User: What chemical problem does this site on the DUF5666 domain-containing protein from Acidobacteriota pose for a nanobody?

Target sequence: MLLLAALLLFQTPQASSAPAAPQEAASRPRPMPLPPVKKPAGQAAWSSTTEEAAATPANKAWLKKGHAVTLTGEVVDLSCYLQLGKKGEAHKACGAKCVANGEPAGLLTKGGKVYMLMAEQHHPRRDGQVSLAAEMASQMGQTITVSGMLVKNGGIPTIYMEAPAK

Starting nanobody: QVQLQESGGGLVQAGGSLRLSCAASGTTSRIAIMGWYRQAPGKERELVASISSYGLTDYADSVKGRFTISRDNAKNTVYLQMNSLKPEDTAVYYCAVLGLWARLDSGDNVYWGQGTQVTVSS

Predicted starting complex, target first:
Amino acid sequence: MLLLAALLLFQTPQASSAPAAPQEAASRPRPMPLPPVKKPAGQAAWSSTTEEAAATPANKAWLKKGHAVTLTGEVVDLSCYLQLGKKGEAHKACGAKCVANGEPAGLLTKGGKVYMLMAEQHHPRRDGQVSLAAEMASQMGQTITVSGMLVKNGGIPTIYMEAPAK
Amino acid sequence: QVQLQESGGGLVQAGGSLRLSCAASGTTSRIAIMGWYRQAPGKERELVASISSYGLTDYADSVKGRFTISRDNAKNTVYLQMNSLKPEDTAVYYCAVLGLWARLDSGDNVYWGQGTQVTVSS
């Protein structure tokens, strides 16, 4: 009975004790972590809509303070995390609802630093054409890796990410 | 759901060149990072090159100056131009893509190609 139930879940007559990734991956590529983000030699670029929005030399100088990053951390409902310290699996359902309803998402790294997550594209973002909300709500409380442009302008560390269409 | 179509592998003499291509389809979300990994017999899979939608590139030290990664965001296609090939470049090369986010411990939102053999004869 247990062997047949394990077969239904794992498509084998005998499920290994909690399928270890090495056993299943023996015949195909294992997932591998991306390398740490290296500082680019001036190759990182903002989206065209962001570049267009930088109308003045001062705006352009402000964009140059941003740096491309790849970071790993827990997705948090930033509002409840900052106010109440709520995070993890226990807050997943409530946090997902809050972010889906417009509260900002954050990335909480292992060292305890938190970053705001924002859609990067300028006019599509403000015009409601792109959003991070669904993707970040779906990953609430999970540890994920993201890639984007980090700014610390205004004292609020923020990762801008190219968001999908709504 | 994401499908990867790789091409461009084969047999080449040392000093020669190959160009790998990988097209991604079946997704409406932004592909944040595209890249190439390789695995030689008896060795661990290693990153060869990656490129983000922001144009951030990364290369293994062993290929810097010889390989060039590029991507066409409109076609969701990544290319690896491999010049000055050496026998130690012989491996199966895998295209990999990451969606907007990825869980690297589980492989969630990380997608892999079937692999293409590159063989460099001395």
């Amino acid at each position: 009975m247990l062997l047949l139930a394990a077969l239904l879940l794992f498509q084998t007559p005998q499920a290994s004790s909690a399928p270890a990734a090495p056993q299943e991956a023996a015949s195909r590529p294992r997932p591998m972590p991306l390398p740490p983000v290296k500082k680019p030699a001036g190759q990182a670029a903002w989206s065209s809509t962001t570049e267009e929005a930088a109308a003045t030399p001062a705006n352009k100088a402000w964009l140059k303070k941003g740096h491309a990053v790849t970071l790993t951390g827990e997705v948090v409902d930033l509002s409840c995390y900052l106010q109440l310290g709520k995070k993890g699996e226990a807050h997943k359902a409530c946090g997902a609802k809050c972010v889906a309803n417009g509260e900002p998402a954050g990335l909480l790294t292992k060292g305890g630093k938190v970053y705001m997550l924002m859609a990067e594209q300028h006019h599509p973002r403000r015009d409601g054409q792109v959003s991070l909300a669904a993707e970040m709500a779906s990953q609430m409380g999970q540890t994920i890796t993201v890639s984007g442009m980090l700014v610390k302008n205004g004292g609020i560390p923020t990762i801008y990410m190219e968001a999908p269409a709504k | 759901q994401v499908q990867l179509q790789e091409s461009g592998g084969g047999l080449v003499q040392a000093g020669g060149s190959l160009r790998l291509s990988c097209a991604a389809s079946g997704t409406t979300s932004r592909i944040a990072i595209m890249g190439w990994y390789r695995q030689a017999p008896g060795k661990e899979r290693e990153l060869v090159a990656s490129i983000s939608s922001y144009g951030l590139t990364d290369y293994a030290d062993s290929v810097k100056g010889r390989f060039t990664i590029s991507r066409d965001n409109a076609k969701n296609t990544v290319y690896l131009q491999m010049n000055s090939l050496k026998p130690e470049d012989t491996a199966v090369y895998y295209c990999a893509v990451l969606g907007l986010w990825a869980r690297l411990d589980s492989g969630d939102n990380v997608y892999w190609g079937q692999g293409t053999q590159v063989t460099v004869s001395s």

Model: The site combines strands, a helix and proline-rich loops, with nonpolar side chains lying among charged and polar groups. A binder has to cover the former without burying the latter unpartnered. All structures and binding effects here are computed, not measured. Numbering runs sequentially along each chain, with no antibody scheme. Every replacement is made in the template, the best nanobody so far, and judged against it.

User: Evaluate L100N. This CDR3 leucine rests against target L132, E135, M161 and P164.

Model: A worse binder, by prediction. The design has no reliable pose. Asparagine probably gives up leucine's nonpolar contact while being too short to find a useful polar partner.

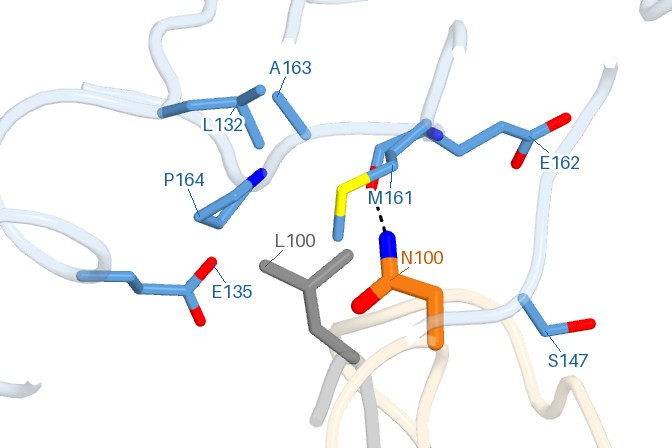
L100N near target L132, E135, M161 and P164, with the old side chain gray, the new one orange and target residues blue. These views use one predicted model apiece and draw its polar contacts as dashes; the text counts only contacts that most of the models share.

User: In CDR1, I33 contacts target L34 and S147. Is I33L a poorer binder?

Model: No, it is predicted to be equivalent, so the template stays. Leucine only grazes target L34, P35 and S147, which suggests that a close fit here matters little.

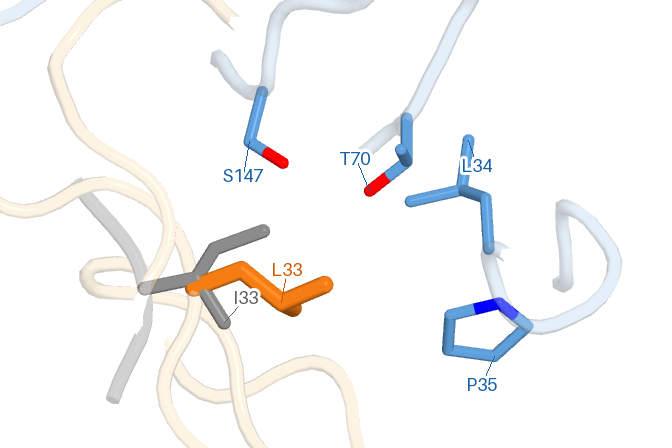
I33L with target L34, P35, T70 and S147.

User: G55 in CDR2 just brushes target Q43. Is G55K worth it?

Model: Probably, yes. A gain in binding is predicted, and this design becomes the template. The lysine finds no lasting partner, but the pose shifts and binder Y37 meets target L34. The benefit may be indirect; the lysine's own contacts do not explain it.

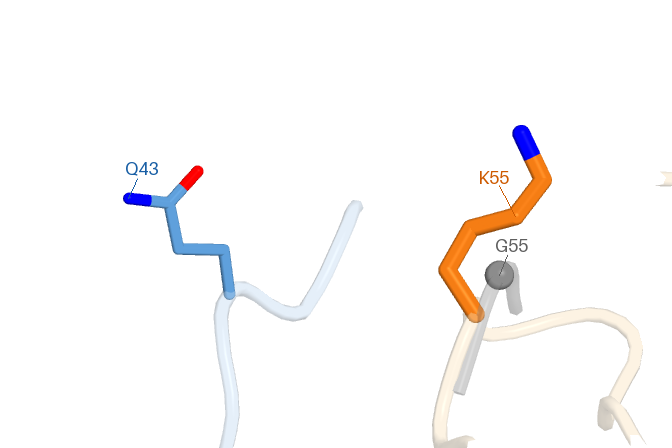
G55K with target Q43.

User: How should L100D rank? The leucine still lies against target L132, E135, M161 and P164.

Model: Far below the template in predicted binding, with no dependable pose. Aspartate is as short as asparagine and adds a negative charge near target E135, which probably repels it.

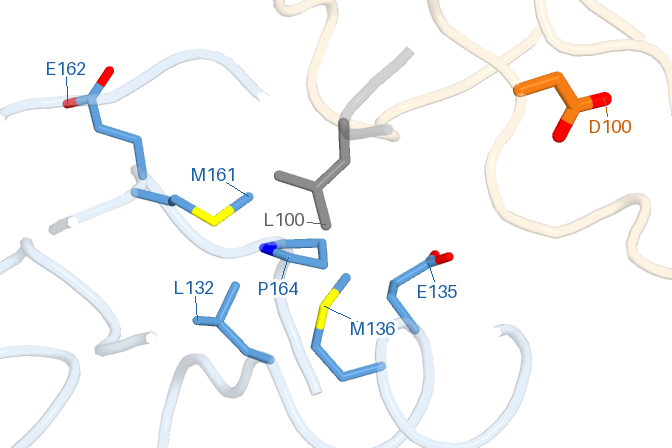
L100D overlaid on the template's pose, with target L132, E135, M161 and E162.

User: Evaluate Y54E. This CDR2 tyrosine hydrogen-bonds to target E120 and the backbone of E162, and contacts G148, M149 and E162.

Model: A much worse binder is predicted, and its placement is uncertain. The likely cost is twofold: the ring's broad contact disappears, and an acid arrives among target glutamates.

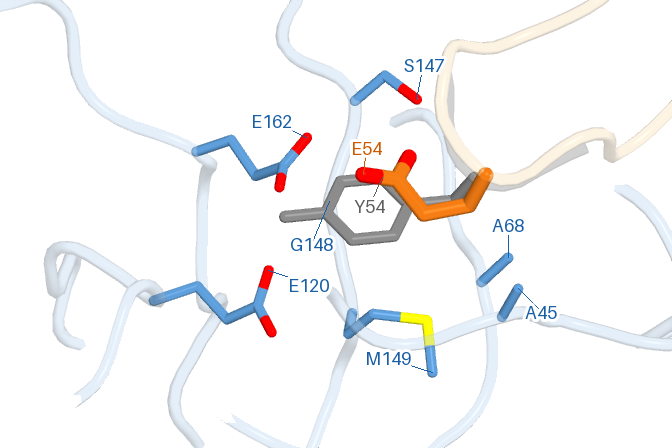
Y54E overlaid on the template's pose, with target E120, G148, M149 and E162.

User: Does L100Q, replacing that leucine beside target L132, E135, M161 and P164, make a poorer binder?

Model: No, a better one is predicted, and it becomes the template, keeping K55. Glutamine lies against target V146 and S147 and hydrogen-bonds to the S147 backbone. One methylene longer than asparagine and uncharged, it plausibly reaches a partner that the shorter residues cannot use.

The pose shifts too. Binder R30 gains a salt bridge to target E135 and a hydrogen bond to the E162 backbone, while binder I33 moves from target S147 to T70. Binder Y54 loses its packing against target E162, and binder W101 its hydrogen bond to target E135.

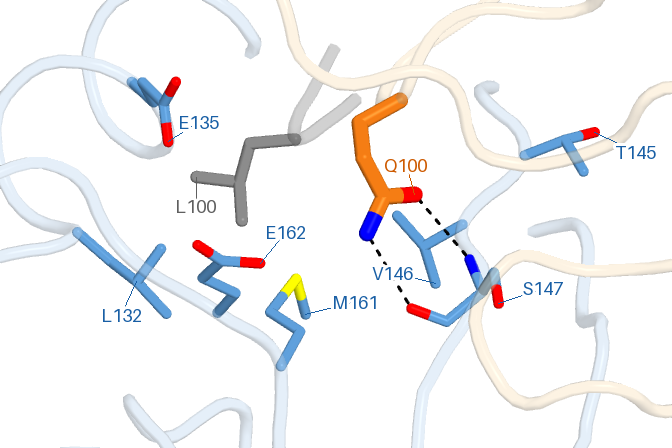
L100Q with target E135, V146, S147 and M161.

User: S53 in CDR2 hydrogen-bonds to target S147. Is S53V worth making?

Model: Probably not; predicted binding falls sharply and no convincing pose emerges. Valine removes the hydroxyl and adds branched bulk, and either could be responsible.

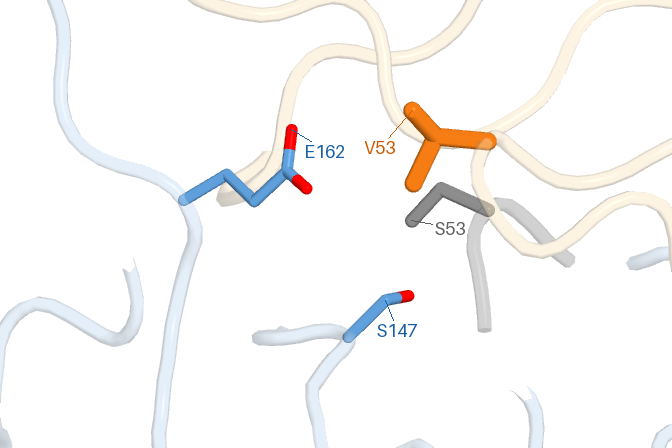
S53V with target S147 and E162.

User: Where does G99Y rank? This CDR3 glycine makes only slight contact with target T145.

Model: Far below the template, by prediction. Tyrosine adds no real contact, still just skimming target T145. The pose moves, binder R30 trades target E135 for a salt bridge to E162, and binder Y37 loses its hydrogen bond to the target P33 backbone. The loop may need glycine's small size or flexibility.

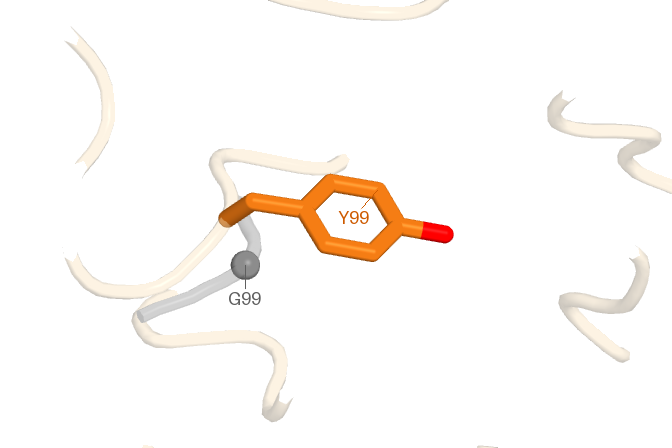
A close-up of G99Y.

User: Evaluate I33L on the current template, where the isoleucine contacts target T70.

Model: Equivalent in predicted binding, so it is not kept. Leucine touches T70 only lightly. In a shifted pose, target S147 loses its hydrogen bond to binder S53 and gains one to the backbone of binder A32, which may compensate.

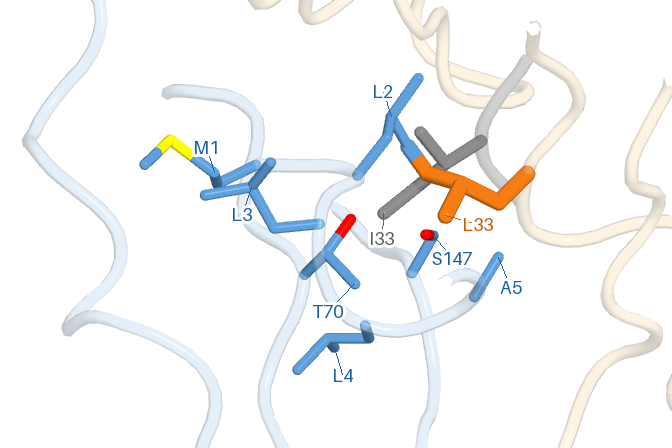
I33L with target T70, S147 and residues M1 to A5.

User: S52 in CDR2 grazes target T70 and S147. Is S52A a poorer binder?

Model: Yes, a far poorer one is predicted. Alanine keeps those faint contacts, but binder S53 loses its hydrogen bond to target S147, binder Y54 loses contact with S147, and binder L98 leaves target T145. The hydroxyl may help hold CDR2 in shape, supporting its neighbors.

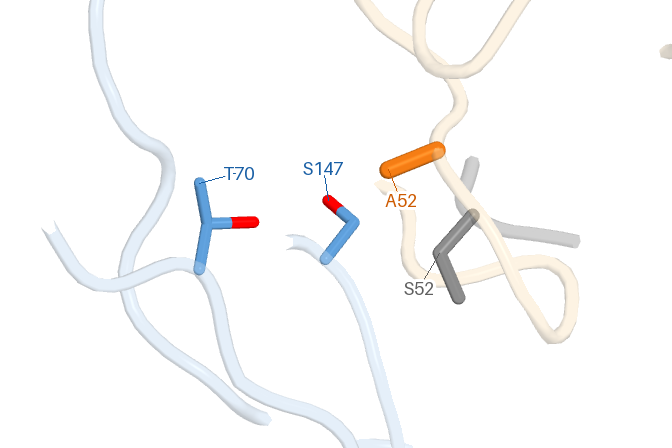
S52A with target T70 and S147.

User: L56 in CDR2 sits against target P40, A68 and V69. Is there anything to gain from L56F?

Model: Probably not; a steep drop in binding is predicted, without a trustworthy pose. Phenylalanine is also nonpolar, so the likely problem is fitting a larger, rigid ring into leucine's space.

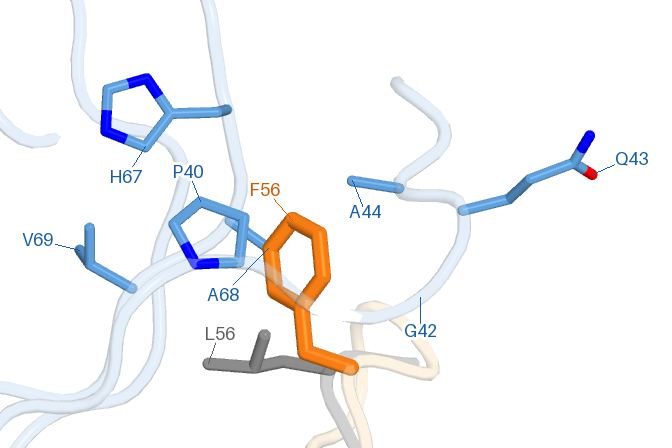
L56F overlaid on the template's pose, with target P40, A68 and V69.

User: How should Y54H rank? The tyrosine now hydrogen-bonds to target E120 and contacts S147, G148 and M149.

Model: Far below the template in modelled binding, with no settled pose. Histidine keeps a ring but is smaller and more polar. Like glutamate, it probably cannot both cover this strand and reach target E120.

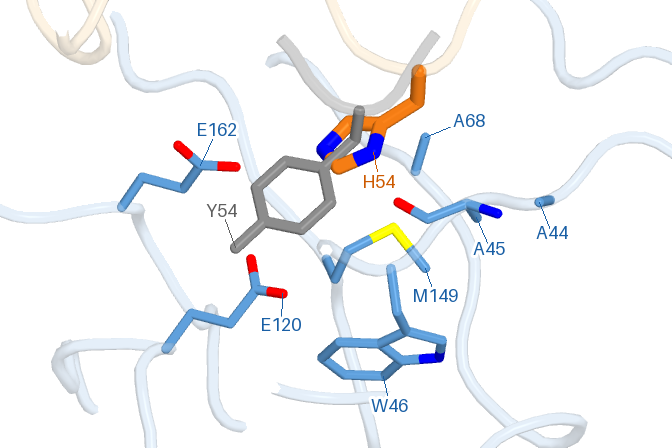
Y54H with target E120, M149 and E162.

User: Evaluate R103Q. This CDR3 arginine hydrogen-bonds to target Q142 and lies along I144.

Model: A much worse binder, by prediction. Glutamine still touches target Q142, but hydrogen-bonds to Q139 and leaves I144. The pose shifts, and binder W101 loses target V75 and L117 while gaining L132. Arginine's long side chain may help keep the loop seated.

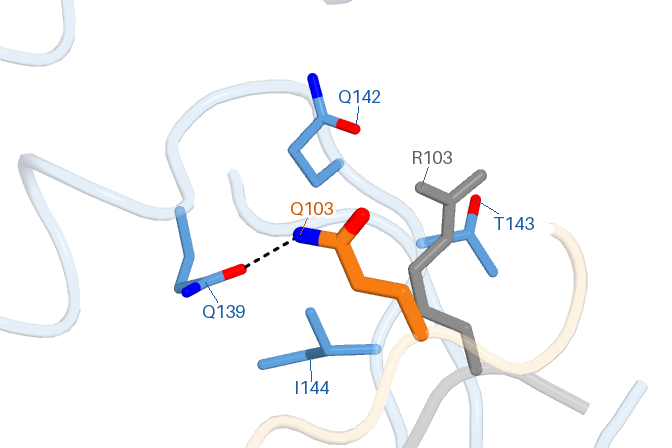
R103Q with target Q139, Q142 and I144.

User: Y111 in CDR3 has no persistent contact with the target. Does Y111V bind more poorly?

Model: Yes, predicted binding is far poorer. Valine has no lasting contact either, yet the pose changes: binder R30 switches from target E135 to E162, and binder W101 again loses target V75 and L117. Direct contacts cannot explain this; the tyrosine may brace CDR3 from within.

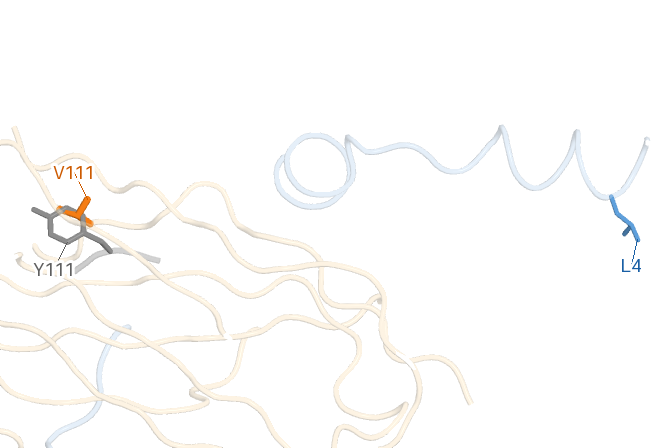
Y111V with target L4.

User: What about L56Y, where the leucine meets target P40, A68 and V69? Is it worth it?

Model: Probably not; binding is predicted to fall a long way, and the pose is unresolved. Adding a hydroxyl does not rescue the ring, which strengthens the inference that aromatics are too bulky here.

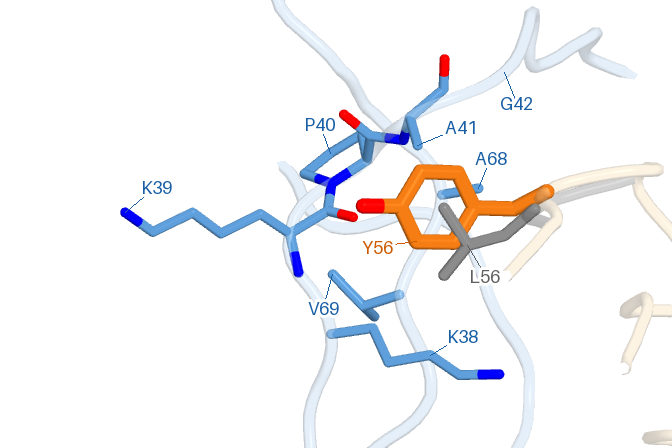
L56Y overlaid on the template's pose, with target P40, A68 and V69.

User: W101 in CDR3 contacts target V75, L117, E135, M136, Q139, I144, V146 and M161, and its backbone hydrogen-bonds to that of T145. Where does W101L rank?

Model: Far below the template in predicted binding. Leucine keeps the backbone bond and target E135, M136, I144 and M161, but loses V75, L117, Q139 and V146. The pose shifts, and binder R30 loses its bridge to target E135. Leucine seems too small to fill this largely nonpolar pocket.

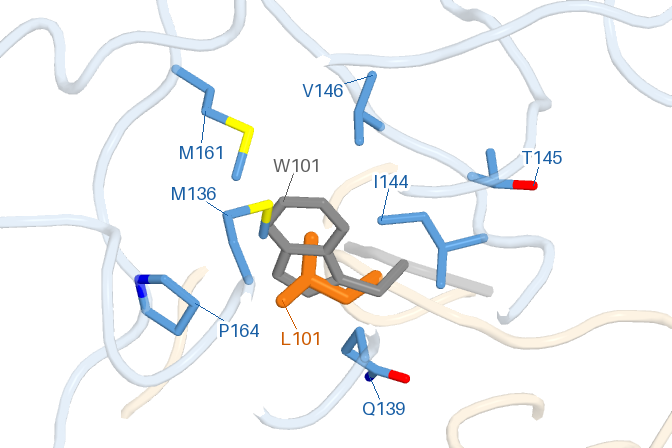
W101L with target M136, Q139, I144, V146 and M161.

User: Evaluate W101R, replacing the tryptophan in that same pocket.

Model: A much worse binder is expected, with no credible pose. Arginine is long, but lacks the broad indole face and would probably bury a charge among nonpolar side chains.

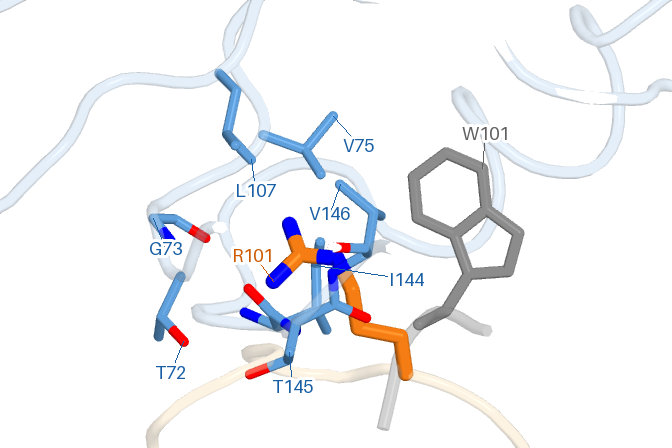
W101R overlaid on the template's pose, with target V75, I144, T145 and V146.

User: L98 in CDR3 rests against target T145. Is L98A a poorer binder?

Model: Yes, far poorer by prediction. Alanine contacts target L34 instead, and the pose shifts. Binder Q100 loses its packing against target V146 and S147, and binder R30 again swaps target E135 for E162. Leucine's bulk probably positions the loop along the strand.

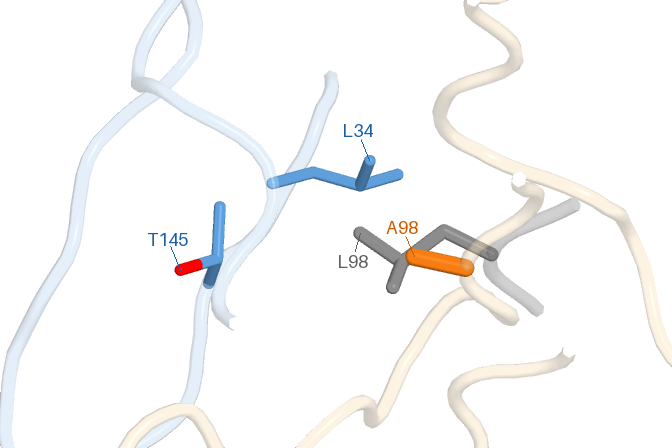
L98A with target L34 and T145.

User: Which design comes out best overall?

Model: The one carrying G55K and L100Q. Its predicted binding is far better than the starting nanobody's, though the modelled interface is only moderately confident.

Final sequence: QVQLQESGGGLVQAGGSLRLSCAASGTTSRIAIMGWYRQAPGKERELVASISSYKLTDYADSVKGRFTISRDNAKNTVYLQMNSLKPEDTAVYYCAVLGQWARLDSGDNVYWGQGTQVTVSS

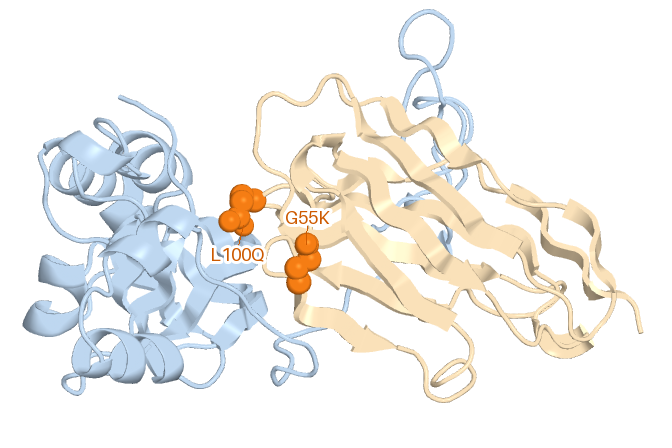
The final complex, with the target pale blue, the binder pale orange and the G55K and L100Q side chains as orange spheres.

User: What does this target want from a binder?

Model: The predictions favor a CDR3 laid along the target strand from I144 to S147, with the backbones of binder W101 and A102 bonded to target T145. Position 101 favors tryptophan's large ring in the neighboring pocket. Position 100 favors glutamine, neutral and long enough to reach the target S147 backbone. Binder L98 and R103 flank them, and both suffer when shortened.

In CDR2, the predictions favor serines at 52 and 53, tyrosine at 54 reaching target E120, and leucine at 56. Lysine at 55 helps for unclear reasons, while position 33 in CDR1 accepts isoleucine or leucine. The salt bridge from binder R30 to target E135 disappears in several weaker designs, though no replacement tests R30 directly. Framework residues Y37, R45, L47 and W112, also untested, cover the target loop from M32 to P35.

The predictions disfavor acids at binder positions 54 and 100, aromatics at 56, and a smaller or charged side chain at 101. They also favor keeping binder G99 and Y111, which, like S52, seem to matter despite little or no contact with the target.